# Fitting a nanobody to a bacterial DUF5655 protein

How does a binder grip a surface where acidic side chains lie among hydrophobic ones, beside a glycine-rich loop that offers mostly backbone? Covering a charge means replacing its water with a suitable partner, while covering a nonpolar patch means matching its shape. That was the problem posed by our target, a bacterial DUF5655 domain-containing protein.

The target sequence: MGNHVEIETFIDQWPESSNGCQAVFSRLYDFLKRLSGTRIEFHARPGITYSLRGVPQNDSHYPLFVMIDVIDDQPRWLSVCFYEQLVNDAEGRGDTVPGGLLGEDGLCFDVESEDEELIHYLMQLIAEACEAVGE

The starting nanobody: EVQLVESGGGLVQPGGSLRLSCVGSGRLSSFRYLGWYRQAPGQEPEFLARITSRGNTNYADSVKGRFTISRDLAKSTVYLQMDYLKPEDTAVYYCNALRISDGIRAWGQGTQVTVSS

The predicted pose of the binder on its target:
């Protein structure tokens, strides 16, 4: 409820682009909305990043379970990051960023197009992270 | 905090090459993206190239095929190899590091590149 109007406005005002990242962002946002026991936060830093975050409703060691960032404006593209401990990247598709997620090791994925296989893989990891952060 | 210092700029004739270097005062490994931008007088900054911690690269169409970004994380250094330079490449070139989790973006002071006959 809180940030949803802001996020929907952000999606509606997305600069014209042929890479399909607006659609991917919208799909991931819709997926986050369906997860139970979570909240969604949106942190806009115009010209730098626009951070969509899946946050556990209850106290957790981790302040978020997924961070879906829009990078730049011309063109926009997506960075999807997890705390490394919350997911199992069994196919080794992520990129480890030591200390790069609020001081802890991050596991990050770049999304630059409507890659259906990658999107489905990320949705599986998001659901896994959401469950793990609740434990 | 990390400070970035560019070098390697200068005057070059059209069709020439330059290699820019950008040295960080500390570790660059926690920065998800390292990149190069340029700015001509009276213009907005223009994205040129970026490289991720995995080594994936992306380029602006205006420089694709002519510019190559690379890095040496052990030396905290990012490079931009610029070939087939044109007068329209004249600008101040800035390196940039972005840590997306907290939005920390470090910029260098810039190095002038002038392409003129």
């Amino acid at each position: 409820m809180g940030n949803h109007v802001e996020i929907e406005t952000f999606i509606d005002q997305w600069p014209e682009s042929s890479n399909g990242c607006q659609a991917v962002f919208s799909r991931l946002y819709d997926f986050l909305k369906r997860l139970s026991g979570t909240r969604i936060e949106f942190h806009a830093r115009p010209g730098i990043t626009y951070s969509l975050r899946g946050v556990p409703q209850n106290d957790s060691h981790y302040p978020l379970f997924v961070m879906i960032d829009v990078i730049d404006d011309q063109p926009r593209w997506l960075s999807v990051c997890f705390y490394e401990q919350l997911v199992n990247d069994a196919e080794g598709r992520g990129d480890t960023v030591p200390g790069g997620l609020l001081g802890e090791d991050g596991l990050c994925f770049d999304v630059e197009s409507e890659d259906e296989e990658l999107i489905h893989y990320l949705m599986q990891l998001i659901a896994e992270a959401c469950e793990a952060v609740g434990e | 905090e990390v400070q970035l210092v560019e070098s390697g700029g200068g005057l070059v004739q059209p069709g020439g090459s330059l290699r820019l270097s950008c040295v960080g005062s500390g570790r660059l490994s926690s920065f998800r993206y390292l990149g190069w931008y340029r700015q001509a007088p009276g213009q907005e900054p223009e994205f040129l190239a970026r490289i991720t911690s995995r080594g994936n690269t992306n380029y602006a169409d205006s420089v694709k095929g002519r510019f190559t970004i690379s890095r040496d994380l052990a030396k905290s250094t990012v490079y931009l190899q610029m070939d087939y330079l044109k007068p329209e490449d004249t600008a101040v070139y800035y390196c940039n590091a972005l840590r997306i989790s907290d939005g920390i973006r470090a910029w260098g002071q810039g190095t002038q590149v002038t392409v003129s006959s």

Every structure and outcome here was computed, and none was measured. Residues are numbered sequentially along each chain, without an antibody numbering scheme. At each step, a script made one or more swaps in the running best, and the variant was compared with that design.

## Thr52→Asn

We begin in CDR2, where the binder's Thr52 only grazed the target's Asp95 and Asp110. With asparagine, predicted binding improved, and the variant became the running best. Asn52 hydrogen-bonded to target Asp110, probably because its amide reached farther than threonine's hydroxyl.

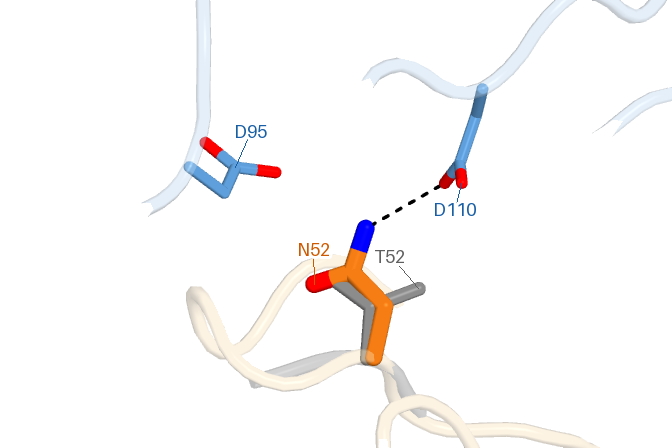
Thr52→Asn near target Asp95 and Asp110, with the old side chain gray, the new one orange and target residues blue. Only one of the repeated predictions is pictured each time, with dashes for its possible hydrogen bonds; the text follows the consensus of the predictions, so the two can differ.

## Ser30→Thr and Arg105→Pro

Ser30 in CDR1 brushed the target's loop around Gly99. Arg105 in CDR3 lay against target Ile48, hydrogen-bonded to its backbone and formed a salt bridge with Asp72. The double swap was strongly favored by the calculation, and both changes were kept.

Thr30 now rested on target Gly99, Pro105 stayed against Ile48, and the backbone of binder Gly103 gained a hydrogen bond to target Thr49. Threonine may have improved packing, or proline may have steadied CDR3, but neither was tested alone.

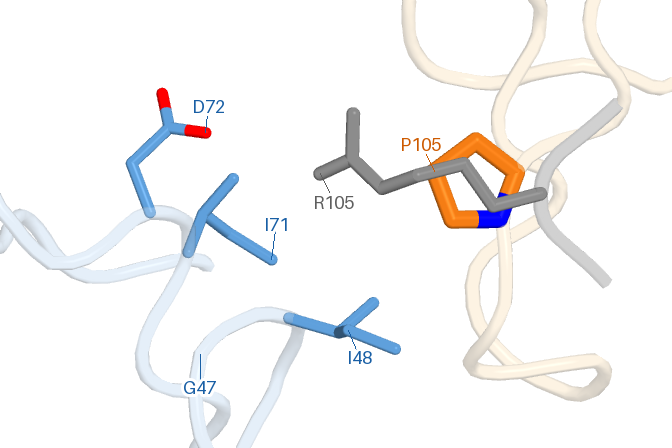
Arg105→Pro with target Gly47, Ile48, Ile71 and Asp72.

## Arg32→Tyr and Asn58→Ile

Arg32 in CDR1 formed salt bridges with target Asp95 and Asp110, while Asn58 in CDR2 hydrogen-bonded to target Glu112. This variant underperformed badly in silico and was dropped. The binder shifted, leaving Tyr32 without a stable partner and Ile58 against target Pro75, Trp77 and Glu112. Lost pairing with the acids was a plausible cause, though the blame could not be divided.

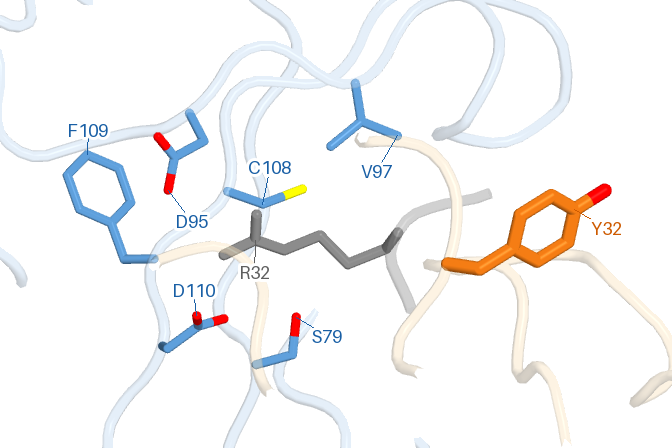
Arg32→Tyr with target residues including Asp95, Cys108 and Asp110.

## Ser101→Thr

Ser101 in CDR3 nestled against target Leu101 and Leu102, hydrogen-bonding to the latter's backbone. With threonine, the modelled interaction got much weaker, so serine stayed. Thr101 still touched both leucines but lacked the hydrogen bond, suggesting that its extra methyl group kept the hydroxyl from lining up.

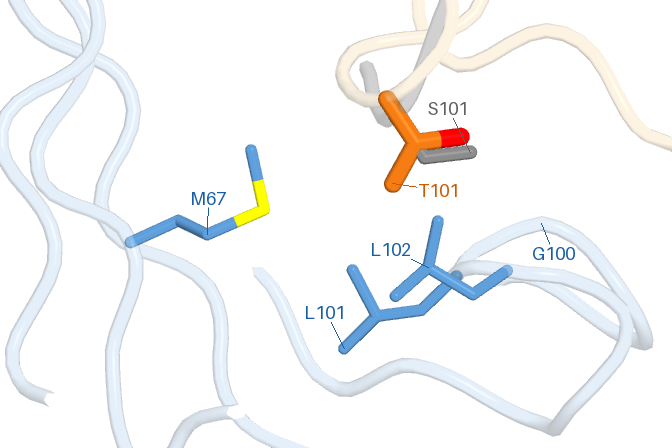
Ser101→Thr with target Met67, Gly100, Leu101 and Leu102.

## Arg50→Met

Arg50 in CDR2 lay against target Trp77 and paired with Asp72 and Glu112. Methionine was heavily disfavored by the calculation and was discarded. The variant could not be placed reliably on the target, so there were no new contacts to read. Presumably a long side chain without the positive charge was not enough.

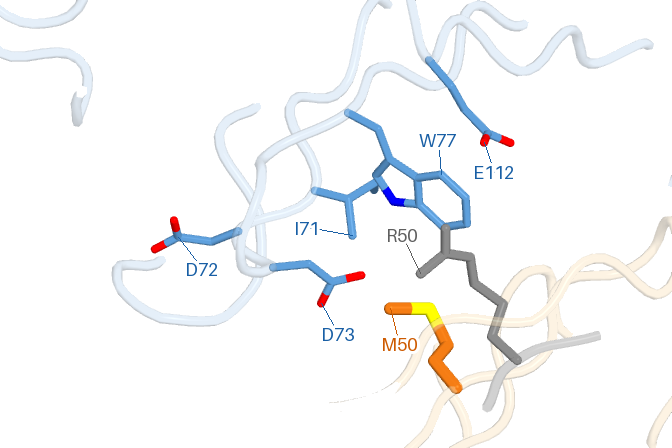
Arg50→Met with target residues including Asp72, Trp77 and Glu112.

## Leu98→Ile

Leu98 in CDR3 leaned on target Ile71. Swapping it for its isomer sharply reduced predicted binding, and leucine remained. Ile98 found no lasting contact, and binder Arg99, Ile100 and Ser101 each lost an interaction, including the hydrogen bond to target Leu102. Branching closer to the backbone may have disturbed this whole stretch.

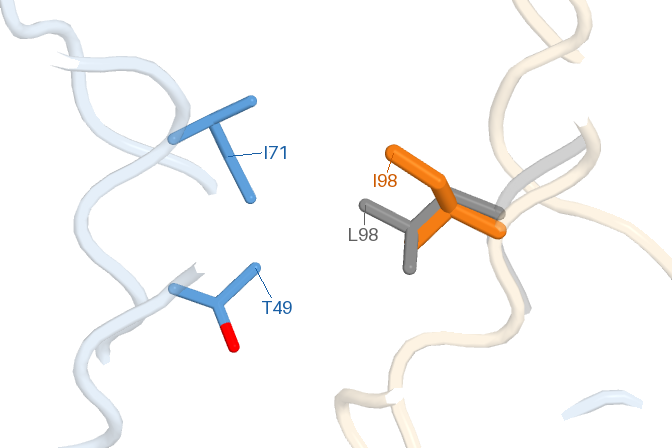
Leu98→Ile with target Thr49 and Ile71.

## Asp102→Arg

Asp102 in CDR3 made only glancing contact with target Arg45. Reversing its charge was computed to be highly unfavorable, so aspartate was retained. No trustworthy arrangement of the complex emerged. Repulsion from target Arg45 was possible, but so faint a contact did not by itself explain the loss.

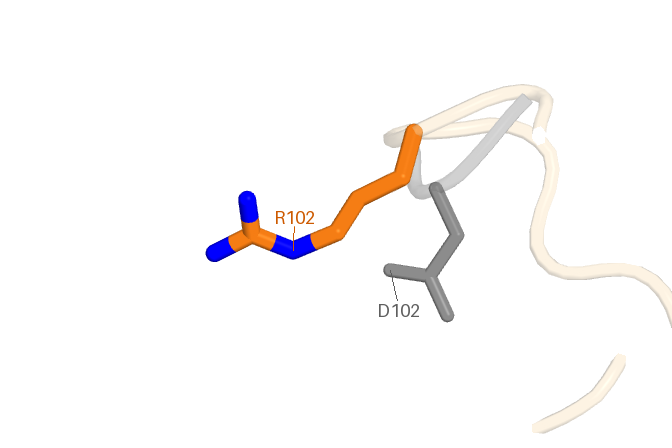
Asp102→Arg, with no target residue close enough to be drawn.

## Arg54→Gly

Arg54 in CDR2 sat against target Asp95 and formed a salt bridge with it. The glycine variant outperformed the running best in silico and took its place. Gly54 scarcely reached Asp95, and no new contact accounted for the gain. Perhaps glycine eased the turn of the loop, or the salt bridge had been worth less than the cost of pinning down a flexible arginine.

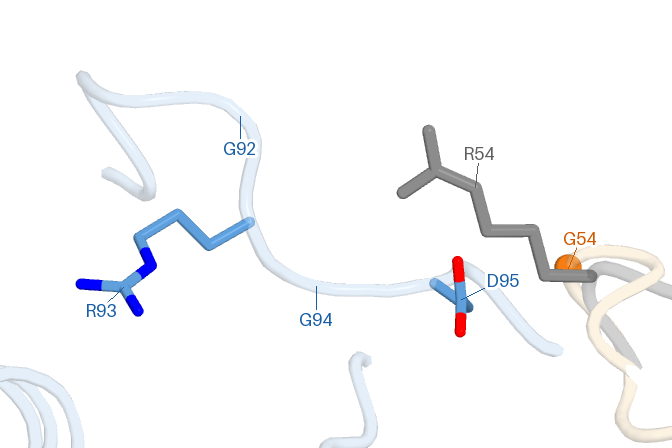
Arg54→Gly with target Gly92, Arg93, Gly94 and Asp95.

## Ser101→Arg

This step returned to the binder's Ser101, still hydrogen-bonded to the backbone of target Leu102. Predicted binding was greatly reduced with arginine, and the swap was rejected. Arg101 touched Leu102 and bonded through its own backbone to target Arg53, but serine's hydrogen bond was gone. As with threonine, a larger residue seemed unable to reproduce that fit.

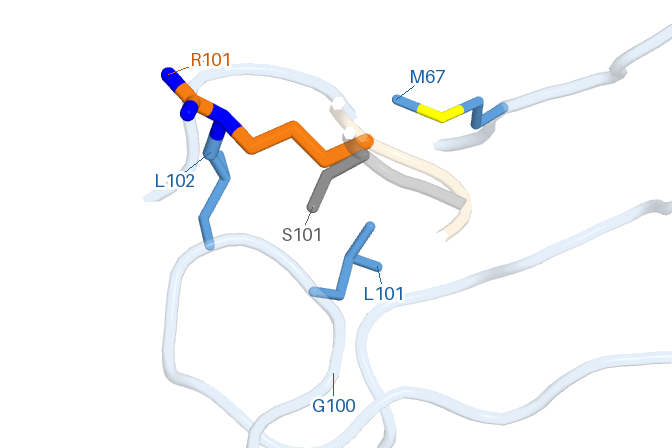
Ser101→Arg with target Met67, Gly100, Leu101 and Leu102.

## Arg32→Phe

Besides pairing with target Asp95 and Asp110, the binder's Arg32 lay along Val97 and Cys108 and hydrogen-bonded to the Cys108 backbone. The calculation strongly disfavored phenylalanine, so arginine stayed. The complex had no dependable geometry, but this lone swap showed that the position mattered, probably because a neutral ring could not satisfy the carboxylates. The earlier tyrosine variant fitted that reading.

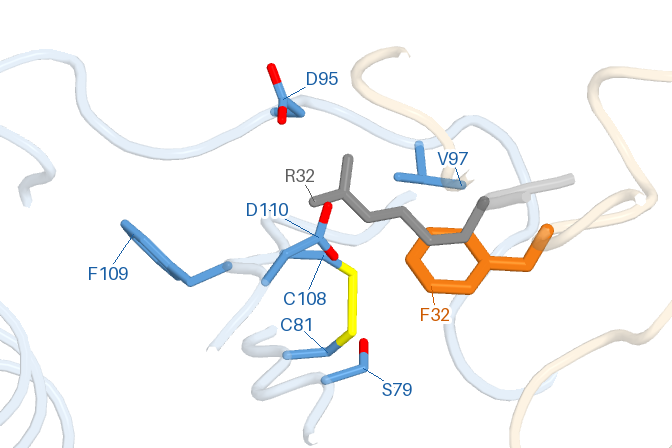
Arg32→Phe with target residues including Asp95, Val97, Cys108 and Asp110.

## Arg50→Leu and Gly103→Ala

The binder's Arg50 engaged target Trp77 and Glu112, while Gly103 in CDR3 made a backbone hydrogen bond to target Thr49. Together, the swaps made the modelled interaction far weaker, and neither was kept. The binder's placement became uncertain. As methionine had suggested, losing Arg50 could have been enough, so alanine's effect remained unknown.

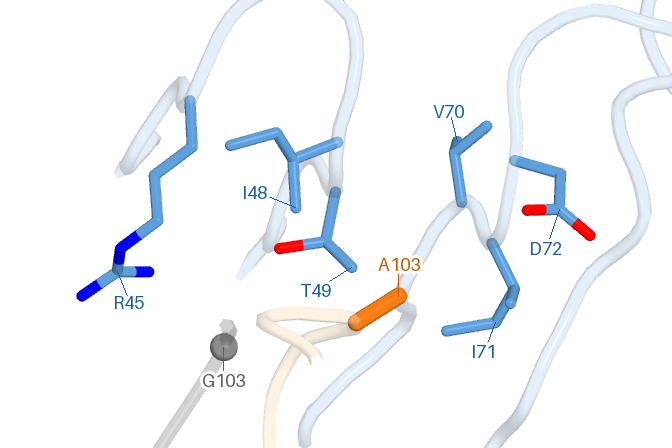
Gly103→Ala, laid onto the earlier design's pose, with target residues including Arg45, Ile48 and Thr49.

## Asn58→His

The binder's Asn58 offered a hydrogen bond to target Glu112. With histidine, predicted binding was essentially unchanged, and the running best stood. His58 made the same bond, so either donor apparently served.

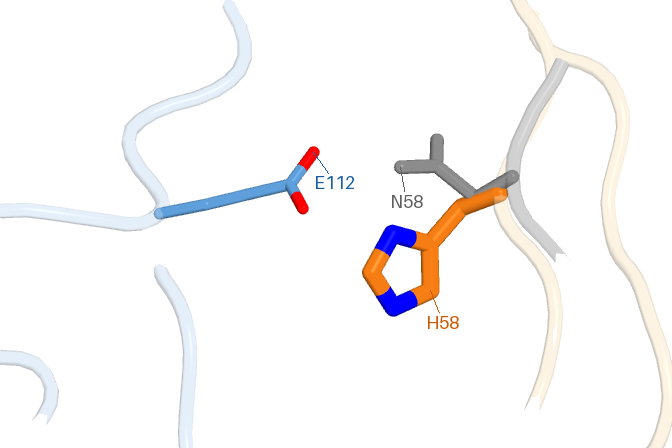
Asn58→His with target Glu112.

## Ile100→Tyr

Ile100 in CDR3 covered the target's Met67 and Cys81. Tyrosine performed about equally in silico and was not adopted. The binder shifted, and Tyr100 settled on target Gly100. Binder Arg32 lost its salt bridge to target Asp95 but gained hydrogen bonds to Ser79 and the Phe109 backbone, so gains and losses may have cancelled.

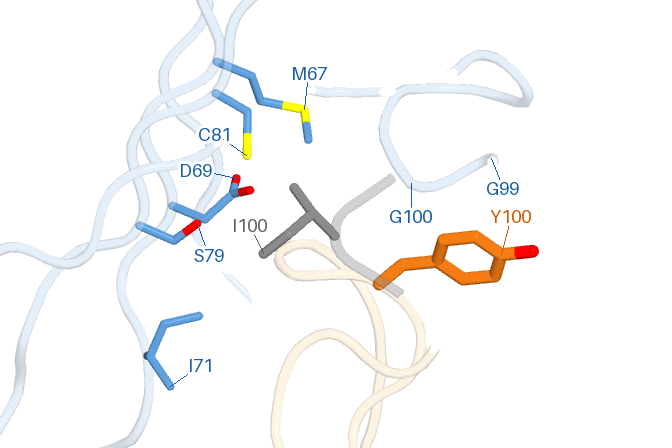
Ile100→Tyr with target residues including Met67, Cys81 and Gly100.

## Thr30→Phe

The binder's Thr30 rested on target Gly99. Phenylalanine underperformed by a wide margin in silico, so threonine was retained. Phe30 still met Gly99, although binder Arg99 lost its contact with target Gly100. The ring may have crowded this loop, but the contacts gave no clear explanation.

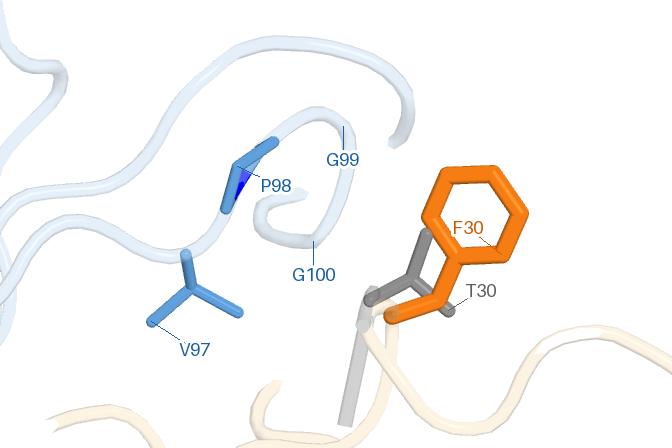
Thr30→Phe with target Val97, Pro98, Gly99 and Gly100.

## Phe31→Tyr

Phe31 in CDR1 only skimmed target Val97. Tyrosine was computed to be roughly neutral, and phenylalanine stayed. Tyr31 was just as peripheral, which probably left its hydroxyl little to do.

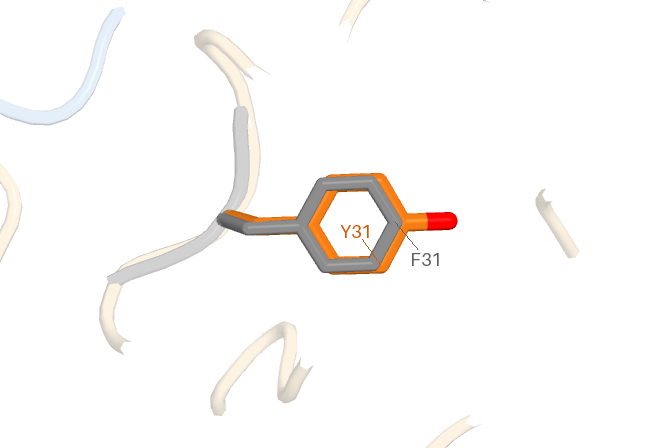
Phe31→Tyr, with no target residue close enough to be drawn.

## The resulting design and the target's preferences

The overall best carried Ser30→Thr, Thr52→Asn, Arg54→Gly and Arg105→Pro. It far outperformed the starting nanobody in silico, and its interface was predicted with confidence.

Its sequence: EVQLVESGGGLVQPGGSLRLSCVGSGRLSTFRYLGWYRQAPGQEPEFLARINSGGNTNYADSVKGRFTISRDLAKSTVYLQMDYLKPEDTAVYYCNALRISDGIPAWGQGTQVTVSS

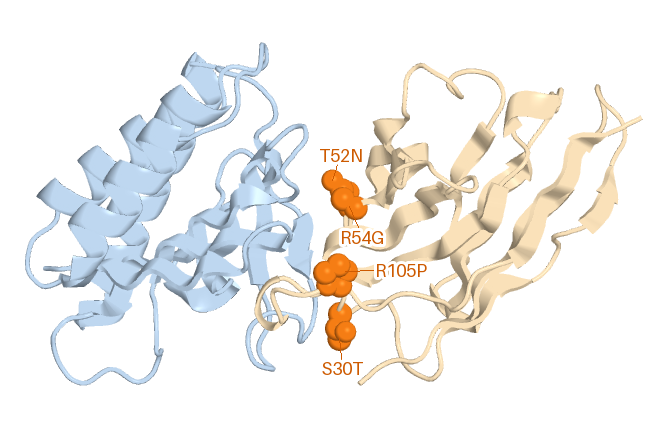
The whole final complex, with the target pale blue, the binder pale orange and side chains that differ from the start as orange spheres.

So what did this target want? Opposite its Asp95, Asp110 and Glu112, the predictions favored arginines at binder positions 32 and 50, supported by hydrogen-bond donors: asparagine at 52, asparagine or histidine at 58, and Tyr33, which was never varied. Positive charge was not favored everywhere, since glycine beat arginine at 54 and aspartate beat it at 102.

Against the target's hydrophobic patch and glycine-rich loop, the predictions favored a precise fit, with leucine at binder position 98 and serine at 101 to reach the target's backbone. Threonine at 30 and proline at 105 were favored as a pair, while positions 31 and 100 tolerated tyrosine. The changes to avoid, by these calculations, were removing the charge at 32 or 50, placing a bulky ring at 30, moving the branch at 98, and enlarging Ser101 by even a methyl group.